The starting design is a nanobody (VHH) that sits across the strands of its target, a carboxypeptidase-like regulatory domain-containing protein from Flavobacterium. All structures and binding outcomes here are computed, and none has been measured.

Target sequence: MKNFLIALFLGLSAIVYSQNNLKGNVSNINKEKIKGVLVAIPELHKETTTDEFGNFKFDKLASGSFSIIFSHPNYDGYTSIVVLNKKENSYDVVLLEEHTKK

Starting nanobody: QVQLVESGGGLVQAGGSLRLSCAASGRTSRFDLTAWFRQAPGKEREFVAAVQRYQPPLYADSVKGRFTISRDNAKNTVFLQMNSLKPEDTAVYYCAAFWFVKTGERLKYFLYWGQGTQVTVSS

The two are predicted to dock like this:
Amino acid sequence: MKNFLIALFLGLSAIVYSQNNLKGNVSNINKEKIKGVLVAIPELHKETTTDEFGNFKFDKLASGSFSIIFSHPNYDGYTSIVVLNKKENSYDVVLLEEHTKK
Amino acid sequence: QVQLVESGGGLVQAGGSLRLSCAASGRTSRFDLTAWFRQAPGKEREFVAAVQRYQPPLYADSVKGRFTISRDNAKNTVFLQMNSLKPEDTAVYYCAAFWFVKTGERLKYFLYWGQGTQVTVSS
Repeated sequence: MKNFLIALFLGLSAIVYSQNNLKGNVSNINKEKIKGVLVAIPELHKETTTDEFGNFKFDKLASGSFSIIFSHPNYDGYTSIVVLNKKENSYDVVLLEEHTKK
Repeated sequence: QVQLVESGGGLVQAGGSLRLSCAASGRTSRFDLTAWFRQAPGKEREFVAAVQRYQPPLYADSVKGRFTISRDNAKNTVFLQMNSLKPEDTAVYYCAAFWFVKTGERLKYFLYWGQGTQVTVSS
């Protein structure tokens, strides 16, 4: 009887550390979706890229506050802080066209 | 070879104010993001405030309206004005700096942390 309760409790505890999911969408000021945006969380050594609909996702992240980076050749780099404190987290970004002038 | 040096910490009574500074050396270009984090004993490091290159400052909900982050025009120093301090604000405060370097078609990114400055708010 007590062995069943202990097993259930231990299994539940193991999930808590890696339950944070993060997803979002990247677009420009004209609301066009941007494919191929590098999205990185340096503290966690995690990277992904946006799909053809501008969507990105990370699964099973640690809880905490982290840097998040958005990079694409045709847009200014964007850096912010994301707070991961619940199971499902969302972060949408508007990138500005590159200020690199000639 | 970037170094971040926090200063301005100390002991203050509840309701008081402190101004933290984060001075950078070894780099003359602007950072893309500079942020303050804090860590109380036995707790995880938490975000406090950030100043970004192209966006408004960010604040943790627990400090909105009380803390103000700002950047010197020289762009090598970031300040955190902390007003209406509470005992719960007691922590070591860390400065962190982030930036991009574009080398041809490649991007590299850097993240550096300071050593921290103690803030103690007595009741």

Numbering is sequential along each chain, not an antibody scheme. The binder's Leu33 (CDR1) lies against target Thr79, Ser80 and Ile81, and framework Phe47 also meets that isoleucine. In CDR2, Tyr54 and Gln55 touch target Asp76 and Tyr78, respectively. In CDR3, Phe98, Phe100 and Tyr109 gather around target Ile69, while Leu107 reaches target Ser71 and Leu111 reaches target Glu43.

Every swap is in the binder, and each variant is built on and compared with the best design so far.

## Variant 1

Swapping Ala35→Trp and Leu111→Gly loosens the predicted hold on the target. Ala35 has no steady contact, Leu111 rests against target Glu43, and the variant cannot be placed reliably. Crowding by tryptophan or lost packing at glycine could be responsible. The starting design stays.

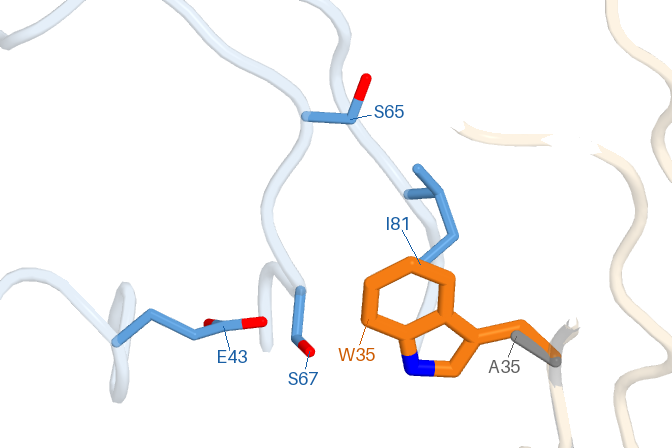
Ala35→Trp overlaid on the earlier pose near target Ser65, Ser67 and Ile81, with the old side chain gray, the new one orange and target residues blue. Only one of the repeated predictions is pictured each time, with dashes for its possible hydrogen bonds; some don't hold up in repeat predictions, and the text doesn't count them.

## Variant 2

With Gln52→Thr and Leu58→Tyr in place, predicted binding is weaker. The original CDR2 residues only graze the target strand from Tyr78 to Ile81. The variant has no dependable pose, so contacts cannot explain the drop, and neither swap is kept.

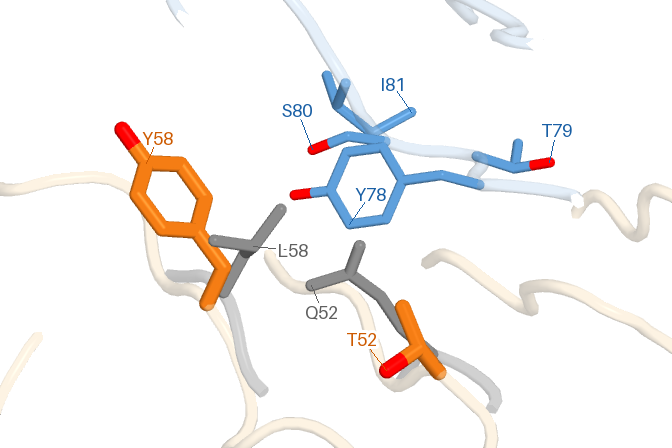
Gln52→Thr and Leu58→Tyr overlaid on the earlier pose beside target Tyr78 through Ile81.

## Variant 3

In the Gln52→Asn, Leu58→Gln variant, the modelled interaction is greatly strengthened. Glancing contacts become firm ones: Asn52 settles against target Tyr78, while Gln58 lies on target Ser80 and hydrogen-bonds to it and to the backbone of target Ile81. Nearby, binder Tyr54 gains target His99, and binder Gln55 gains target Leu96 and a hydrogen bond to the target's Val94 backbone.

Glutamine's amide can pair with a strand's polar groups as leucine cannot, and the shorter asparagine may help CDR2 seat itself, though neither swap can be credited alone. This becomes the best design so far.

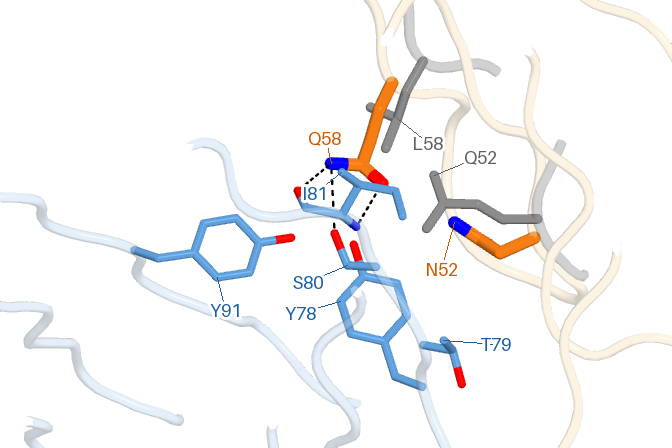
Gln52→Asn and Leu58→Gln with target Tyr78 through Ile81 and Tyr91.

## Variant 4

For Asp32→Ile with Glu105→Gly, the prediction is sharply reduced binding. In CDR1, Ile32 packs against target Thr79, which aspartate only brushes. CDR3 position 105 has no steady contact either way. These contacts do not explain the loss, and both swaps are dropped despite the extra packing.

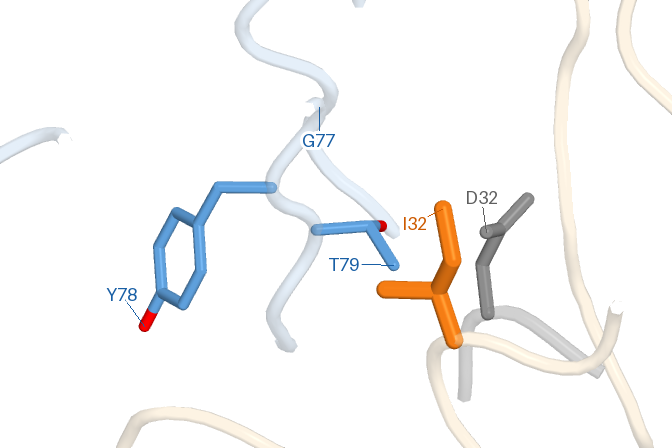
Asp32→Ile beside target Gly77, Tyr78 and Thr79.

## Variant 5

Together, Leu33→Phe and Tyr54→Lys are predicted to be highly detrimental. Leu33 covers target Thr79 through Ile81, and Tyr54 touches target Asp76 and His99. Lysine might seem a good partner for aspartate, but no convincing complex emerges. The added bulk at 33 or the missing ring at 54 may be the cause.

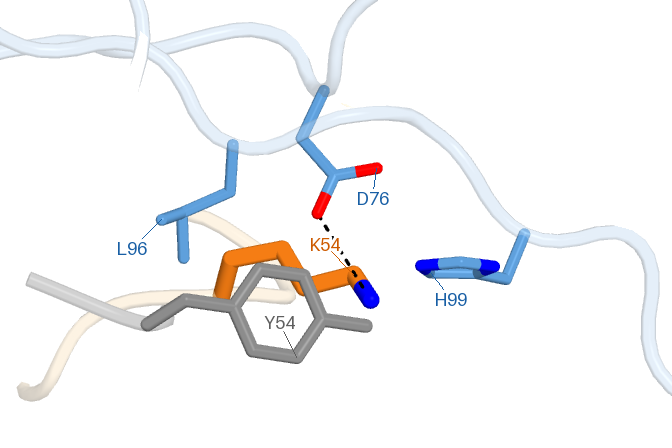
Tyr54→Lys with target Asp76, Leu96 and His99.

## Variant 6

Adding Arg53→Asp and Lys102→Thr is expected to make binding much weaker. Position 53 has no steady contact before or after, and both residues at 102 merely skim target Ser71.

The effect may be indirect. Binder Asn52, Tyr54 and Gln55 lose their packing against target Tyr78, His99 and Leu96, respectively. A new hydrogen bond from Asn52 to the target's Thr79 backbone, and Gln58 packing against target Ile81, apparently do not compensate.

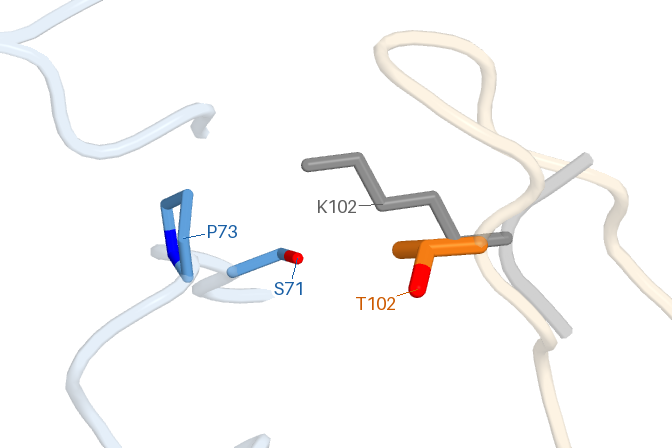
Lys102→Thr near target Ser71 and Pro73.

## Variant 7

Swapping Asn52→Val and Tyr109→His makes the predicted hold far looser. Beforehand, Asn52 meets target Tyr78, while Tyr109 lies against target Pro42 and hydrogen-bonds to its backbone. The new pose is uncertain, but branched valine may fit poorly, or histidine may lack tyrosine's reach.

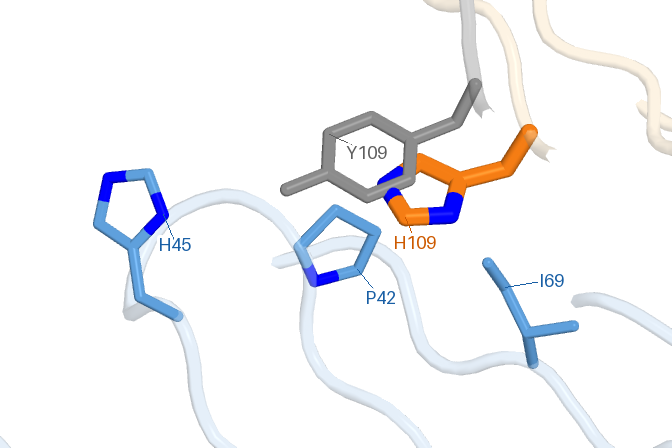
Tyr109→His with target Pro42, His45 and Ile69.

## Variant 8

With Leu33→Val and Phe98→Trp in place, computed binding is much weaker. Leu33 and Phe98 share target Thr79, and Phe98 also touches target Pro42, Ser67 and Ile69. No reliable pose results, which suggests that staying hydrophobic is not enough when shapes change.

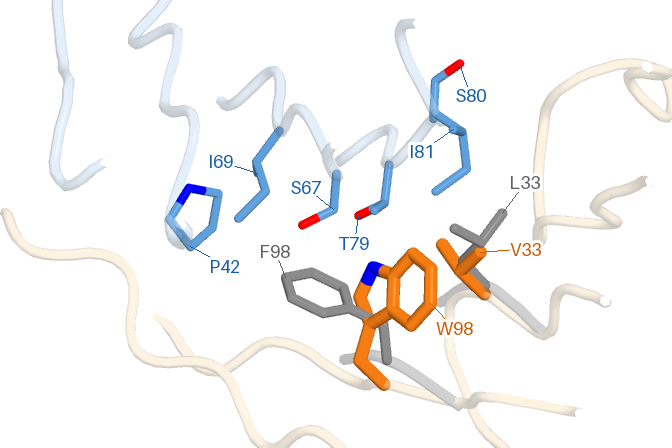
Leu33→Val and Phe98→Trp overlaid on the earlier pose near target Pro42, Ile69, Thr79 and Ile81.

## Variant 9

In the Leu33→Ala, Phe98→Leu variant, the modelled interaction is greatly weakened. Both side chains shrink, plausibly leaving target Ile69, Thr79 and Ile81 less covered, although the model offers no trustworthy placement to check this.

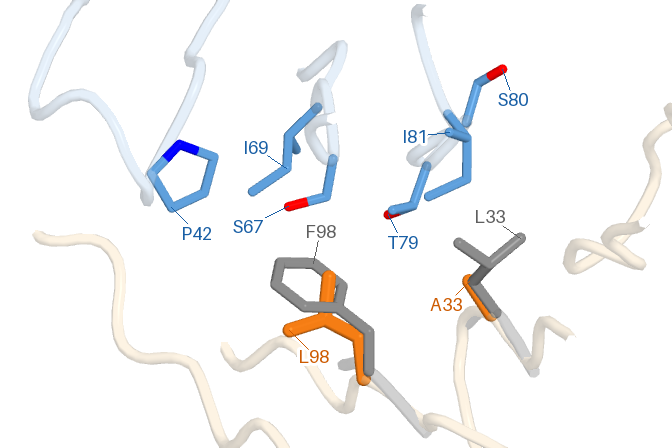
Leu33→Ala and Phe98→Leu overlaid on the earlier pose near target Ser67, Ile69, Thr79 and Ile81.

## Variant 10

For Ala50→Arg with Tyr109→Glu, the prediction is a steep fall in binding. Ala50 in CDR2 just grazes target Ile81, and Tyr109 leans on target Pro42. The new contacts are unresolved, but placing charges beside these nonpolar residues is probably costly.

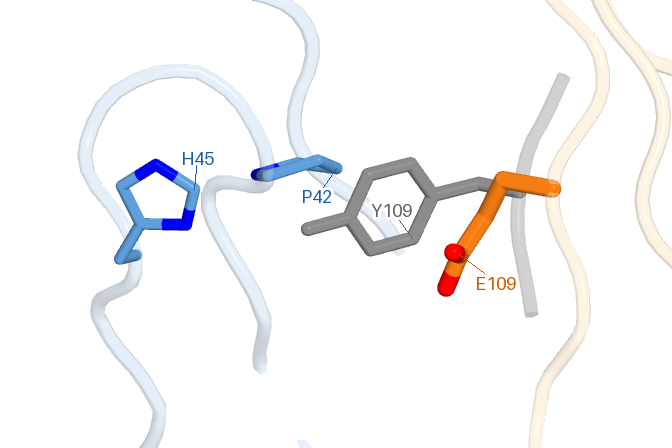
Tyr109→Glu overlaid on the earlier pose beside target Pro42 and His45.

## Variant 11

Applied together, Leu33→Phe and Tyr54→Ser are predicted to harm binding severely. The variant finds no clear pose. Serine may be too small to span target Asp76 and His99 as tyrosine does, and phenylalanine may not fit leucine's place along target Thr79 through Ile81.

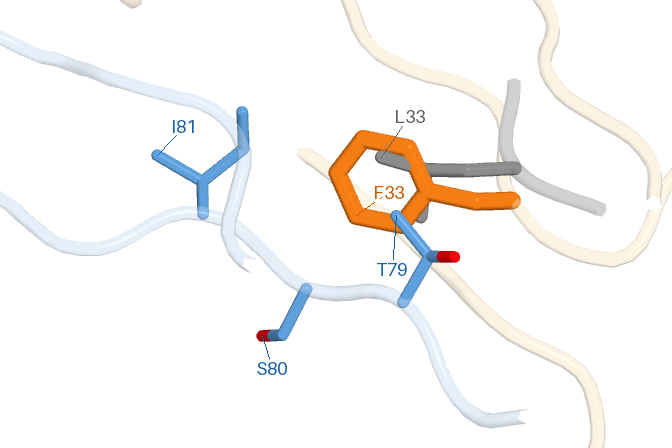
Leu33→Phe against target Thr79, Ser80 and Ile81.

## Variant 12

Adding Gln55→Met and Tyr109→Ile is expected to make binding far weaker. Met55 keeps target Tyr78 but loses target Leu96 and the hydrogen bond to the Val94 backbone. Ile109 touches target Pro42 and Ile69 without tyrosine's bond to the proline backbone.

The pose shifts, with binder Tyr54 leaving target His99 and binder Lys102 bonding to the target's His72 backbone. Nonpolar packing seems a poor substitute for the lost hydrogen bonds.

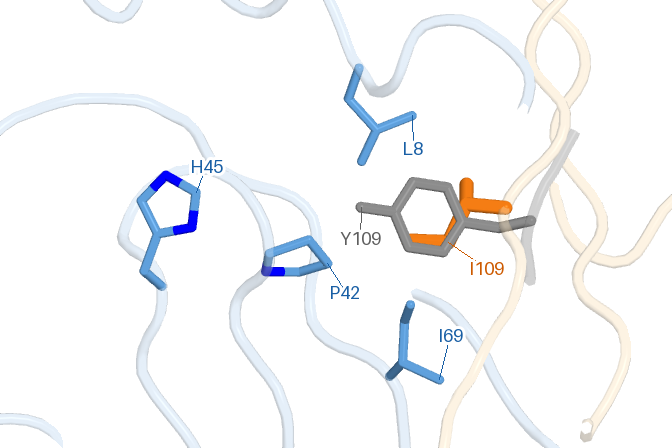
Tyr109→Ile with target Leu8, Pro42, His45 and Ile69.

## Variant 13

Swapping Tyr54→Met and Phe100→Ile greatly loosens the computed hold. This removes the rings that meet target Asp76 and His99 (from 54) and target Ile69 (from 100). Flat aromatic surfaces may matter here, but the variant's placement is too uncertain to tell.

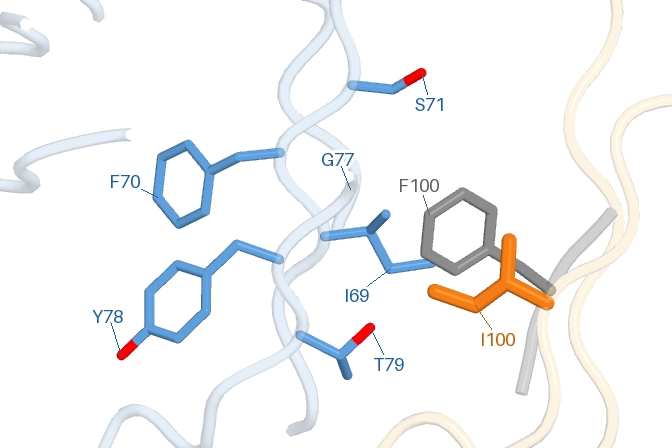
Phe100→Ile overlaid on the earlier pose near target Ile69, Ser71 and Gly77.

## Variant 14

With Asn52→Ser and Leu107→Ile in place, predicted binding is much weaker. Asn52 contacts target Tyr78, and Leu107 lies against target Leu38 and Ile69. These conservative swaps leave no credible pose, perhaps because serine is too short or isoleucine branches too near the backbone.

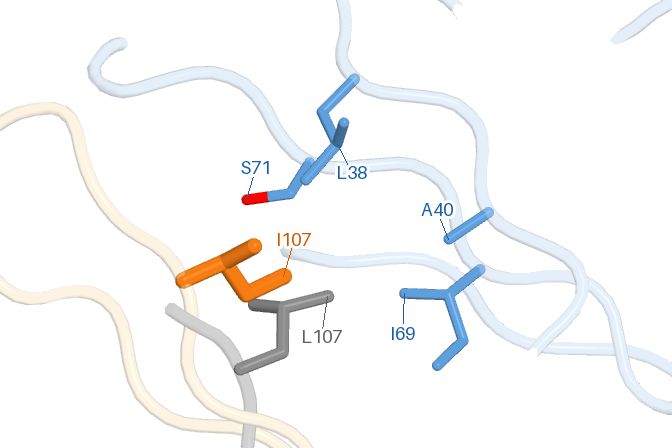
Leu107→Ile with target Leu38, Ala40, Ile69 and Ser71.

## Variant 15

In the Arg30→Tyr, Leu107→Asn variant, the modelled interaction is severely weakened. Arg30 in CDR1 has no steady contact, whereas Leu107 covers target Leu38 and Ile69. Short, polar asparagine may suit that patch poorly, though the new pose is unresolved and neither swap is isolated. Variant 3 remains the best design so far.

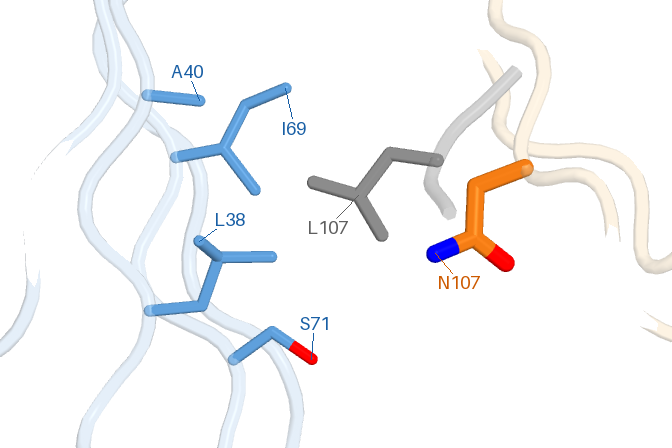
Leu107→Asn overlaid on the earlier pose near target Leu38, Ala40 and Ile69.

## Variant 16

For Lys102→Arg with Leu107→Arg, the prediction is enhanced binding. Where lysine only skims target Ser71 and Pro73, Arg102 hydrogen-bonds to the serine. Arg107 gives up target Ile69 but keeps target Leu38 and forms a salt bridge with target Glu47.

Arginine's long stem probably preserves some of leucine's packing while its charged tip reaches a new partner. Binder Gln58 loses its hydrogen bond to target Ser80, yet the pair comes out ahead, and both swaps are carried forward.

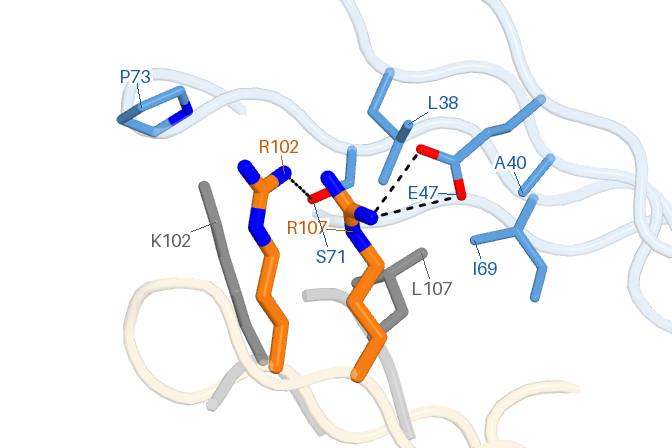
Lys102→Arg and Leu107→Arg with target Leu38, Glu47, Ile69 and Ser71.

## Variant 17

On this binder, Tyr54→Phe and Tyr109→Leu are predicted to be strongly detrimental. Tyr54 meets target Asp76 and His99, and Tyr109 now rests on target Ala40, Pro42 and Ile69. Without a dependable new pose, the missing hydroxyl at 54 and the smaller side chain at 109 both remain suspects.

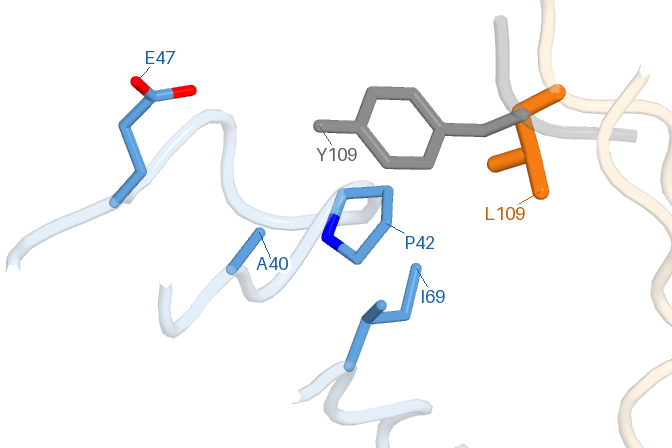
Tyr109→Leu overlaid on the earlier pose near target Ala40, Pro42, Glu47 and Ile69.

## Variant 18

Adding Leu33→Phe and Arg107→Leu is expected to make binding much weaker. Leucine cannot form the salt bridge to target Glu47, and the variant has no settled pose. Since Leu107 is tolerated in variant 3, phenylalanine crowding target Thr79 through Ile81 is a plausible further cause.

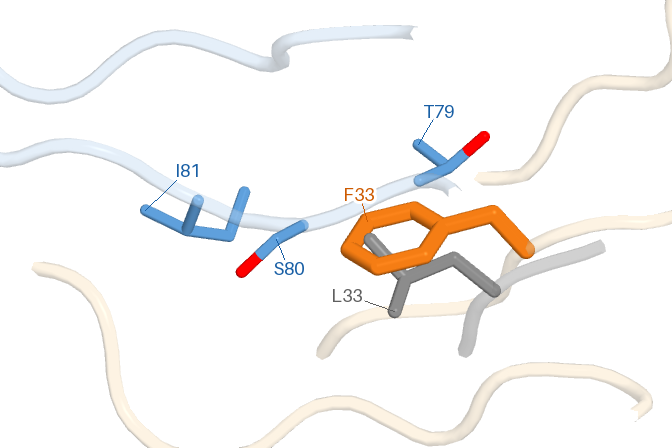
Leu33→Phe beside target Thr79, Ser80 and Ile81.

## Variant 19

Swapping Tyr54→Leu and Phe98→Ile leaves the predicted hold far looser. Leu54 keeps target Asp76 but loses His99, while Ile98 keeps target Ser67 and trades target Ile81 for Thr79. Binder Gln55 and Gln58 also lose their packing against target Leu96 and Ser80, suggesting that CDR2 sits less snugly. Neither swap is kept.

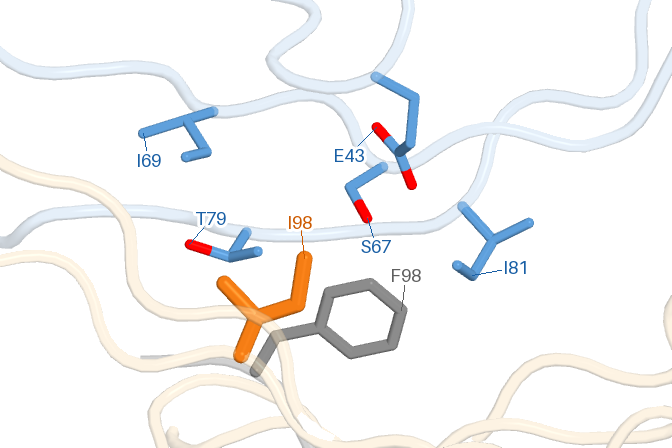
Phe98→Ile with target Ser67, Ile69, Thr79 and Ile81.

## What the target favors

The best design overall is variant 16, which carries Gln52→Asn, Leu58→Gln, Lys102→Arg and Leu107→Arg. Its interface is confidently modelled, and its predicted binding is far better than the starting design's.

Final nanobody: QVQLVESGGGLVQAGGSLRLSCAASGRTSRFDLTAWFRQAPGKEREFVAAVNRYQPPQYADSVKGRFTISRDNAKNTVFLQMNSLKPEDTAVYYCAAFWFVRTGERRKYFLYWGQGTQVTVSS

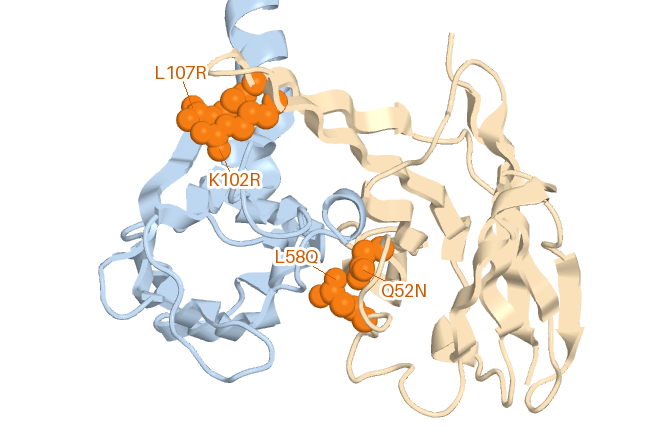
The final complex, with the target pale blue, the binder pale orange and side chains that differ from the start as orange spheres.

The predictions favor a closely fitted hydrophobic center, with binder Leu33, Phe47 and Phe98 around target Ile81, and binder Phe100 and Tyr109 around target Ile69. In CDR2 they favor amides and a tyrosine: Asn52 against target Tyr78, Gln55 and Gln58 bonding to the target backbone at Val94 and Ile81, and Tyr54 spanning target Asp76 and His99. In CDR3 they favor long, positive side chains, with Arg102 reaching target Ser71 and Arg107 reaching target Leu38 and Glu47.

Because the swaps come in pairs, preferences at single positions are inferences. Within that limit, the predictions argue against resizing binder Leu33, replacing the aromatic residues at 54, 98, 100 or 109, and exchanging the amides at 52 and 55 for nonpolar side chains. They also advise care with residues that make little or no contact, since changing those can cost a great deal too.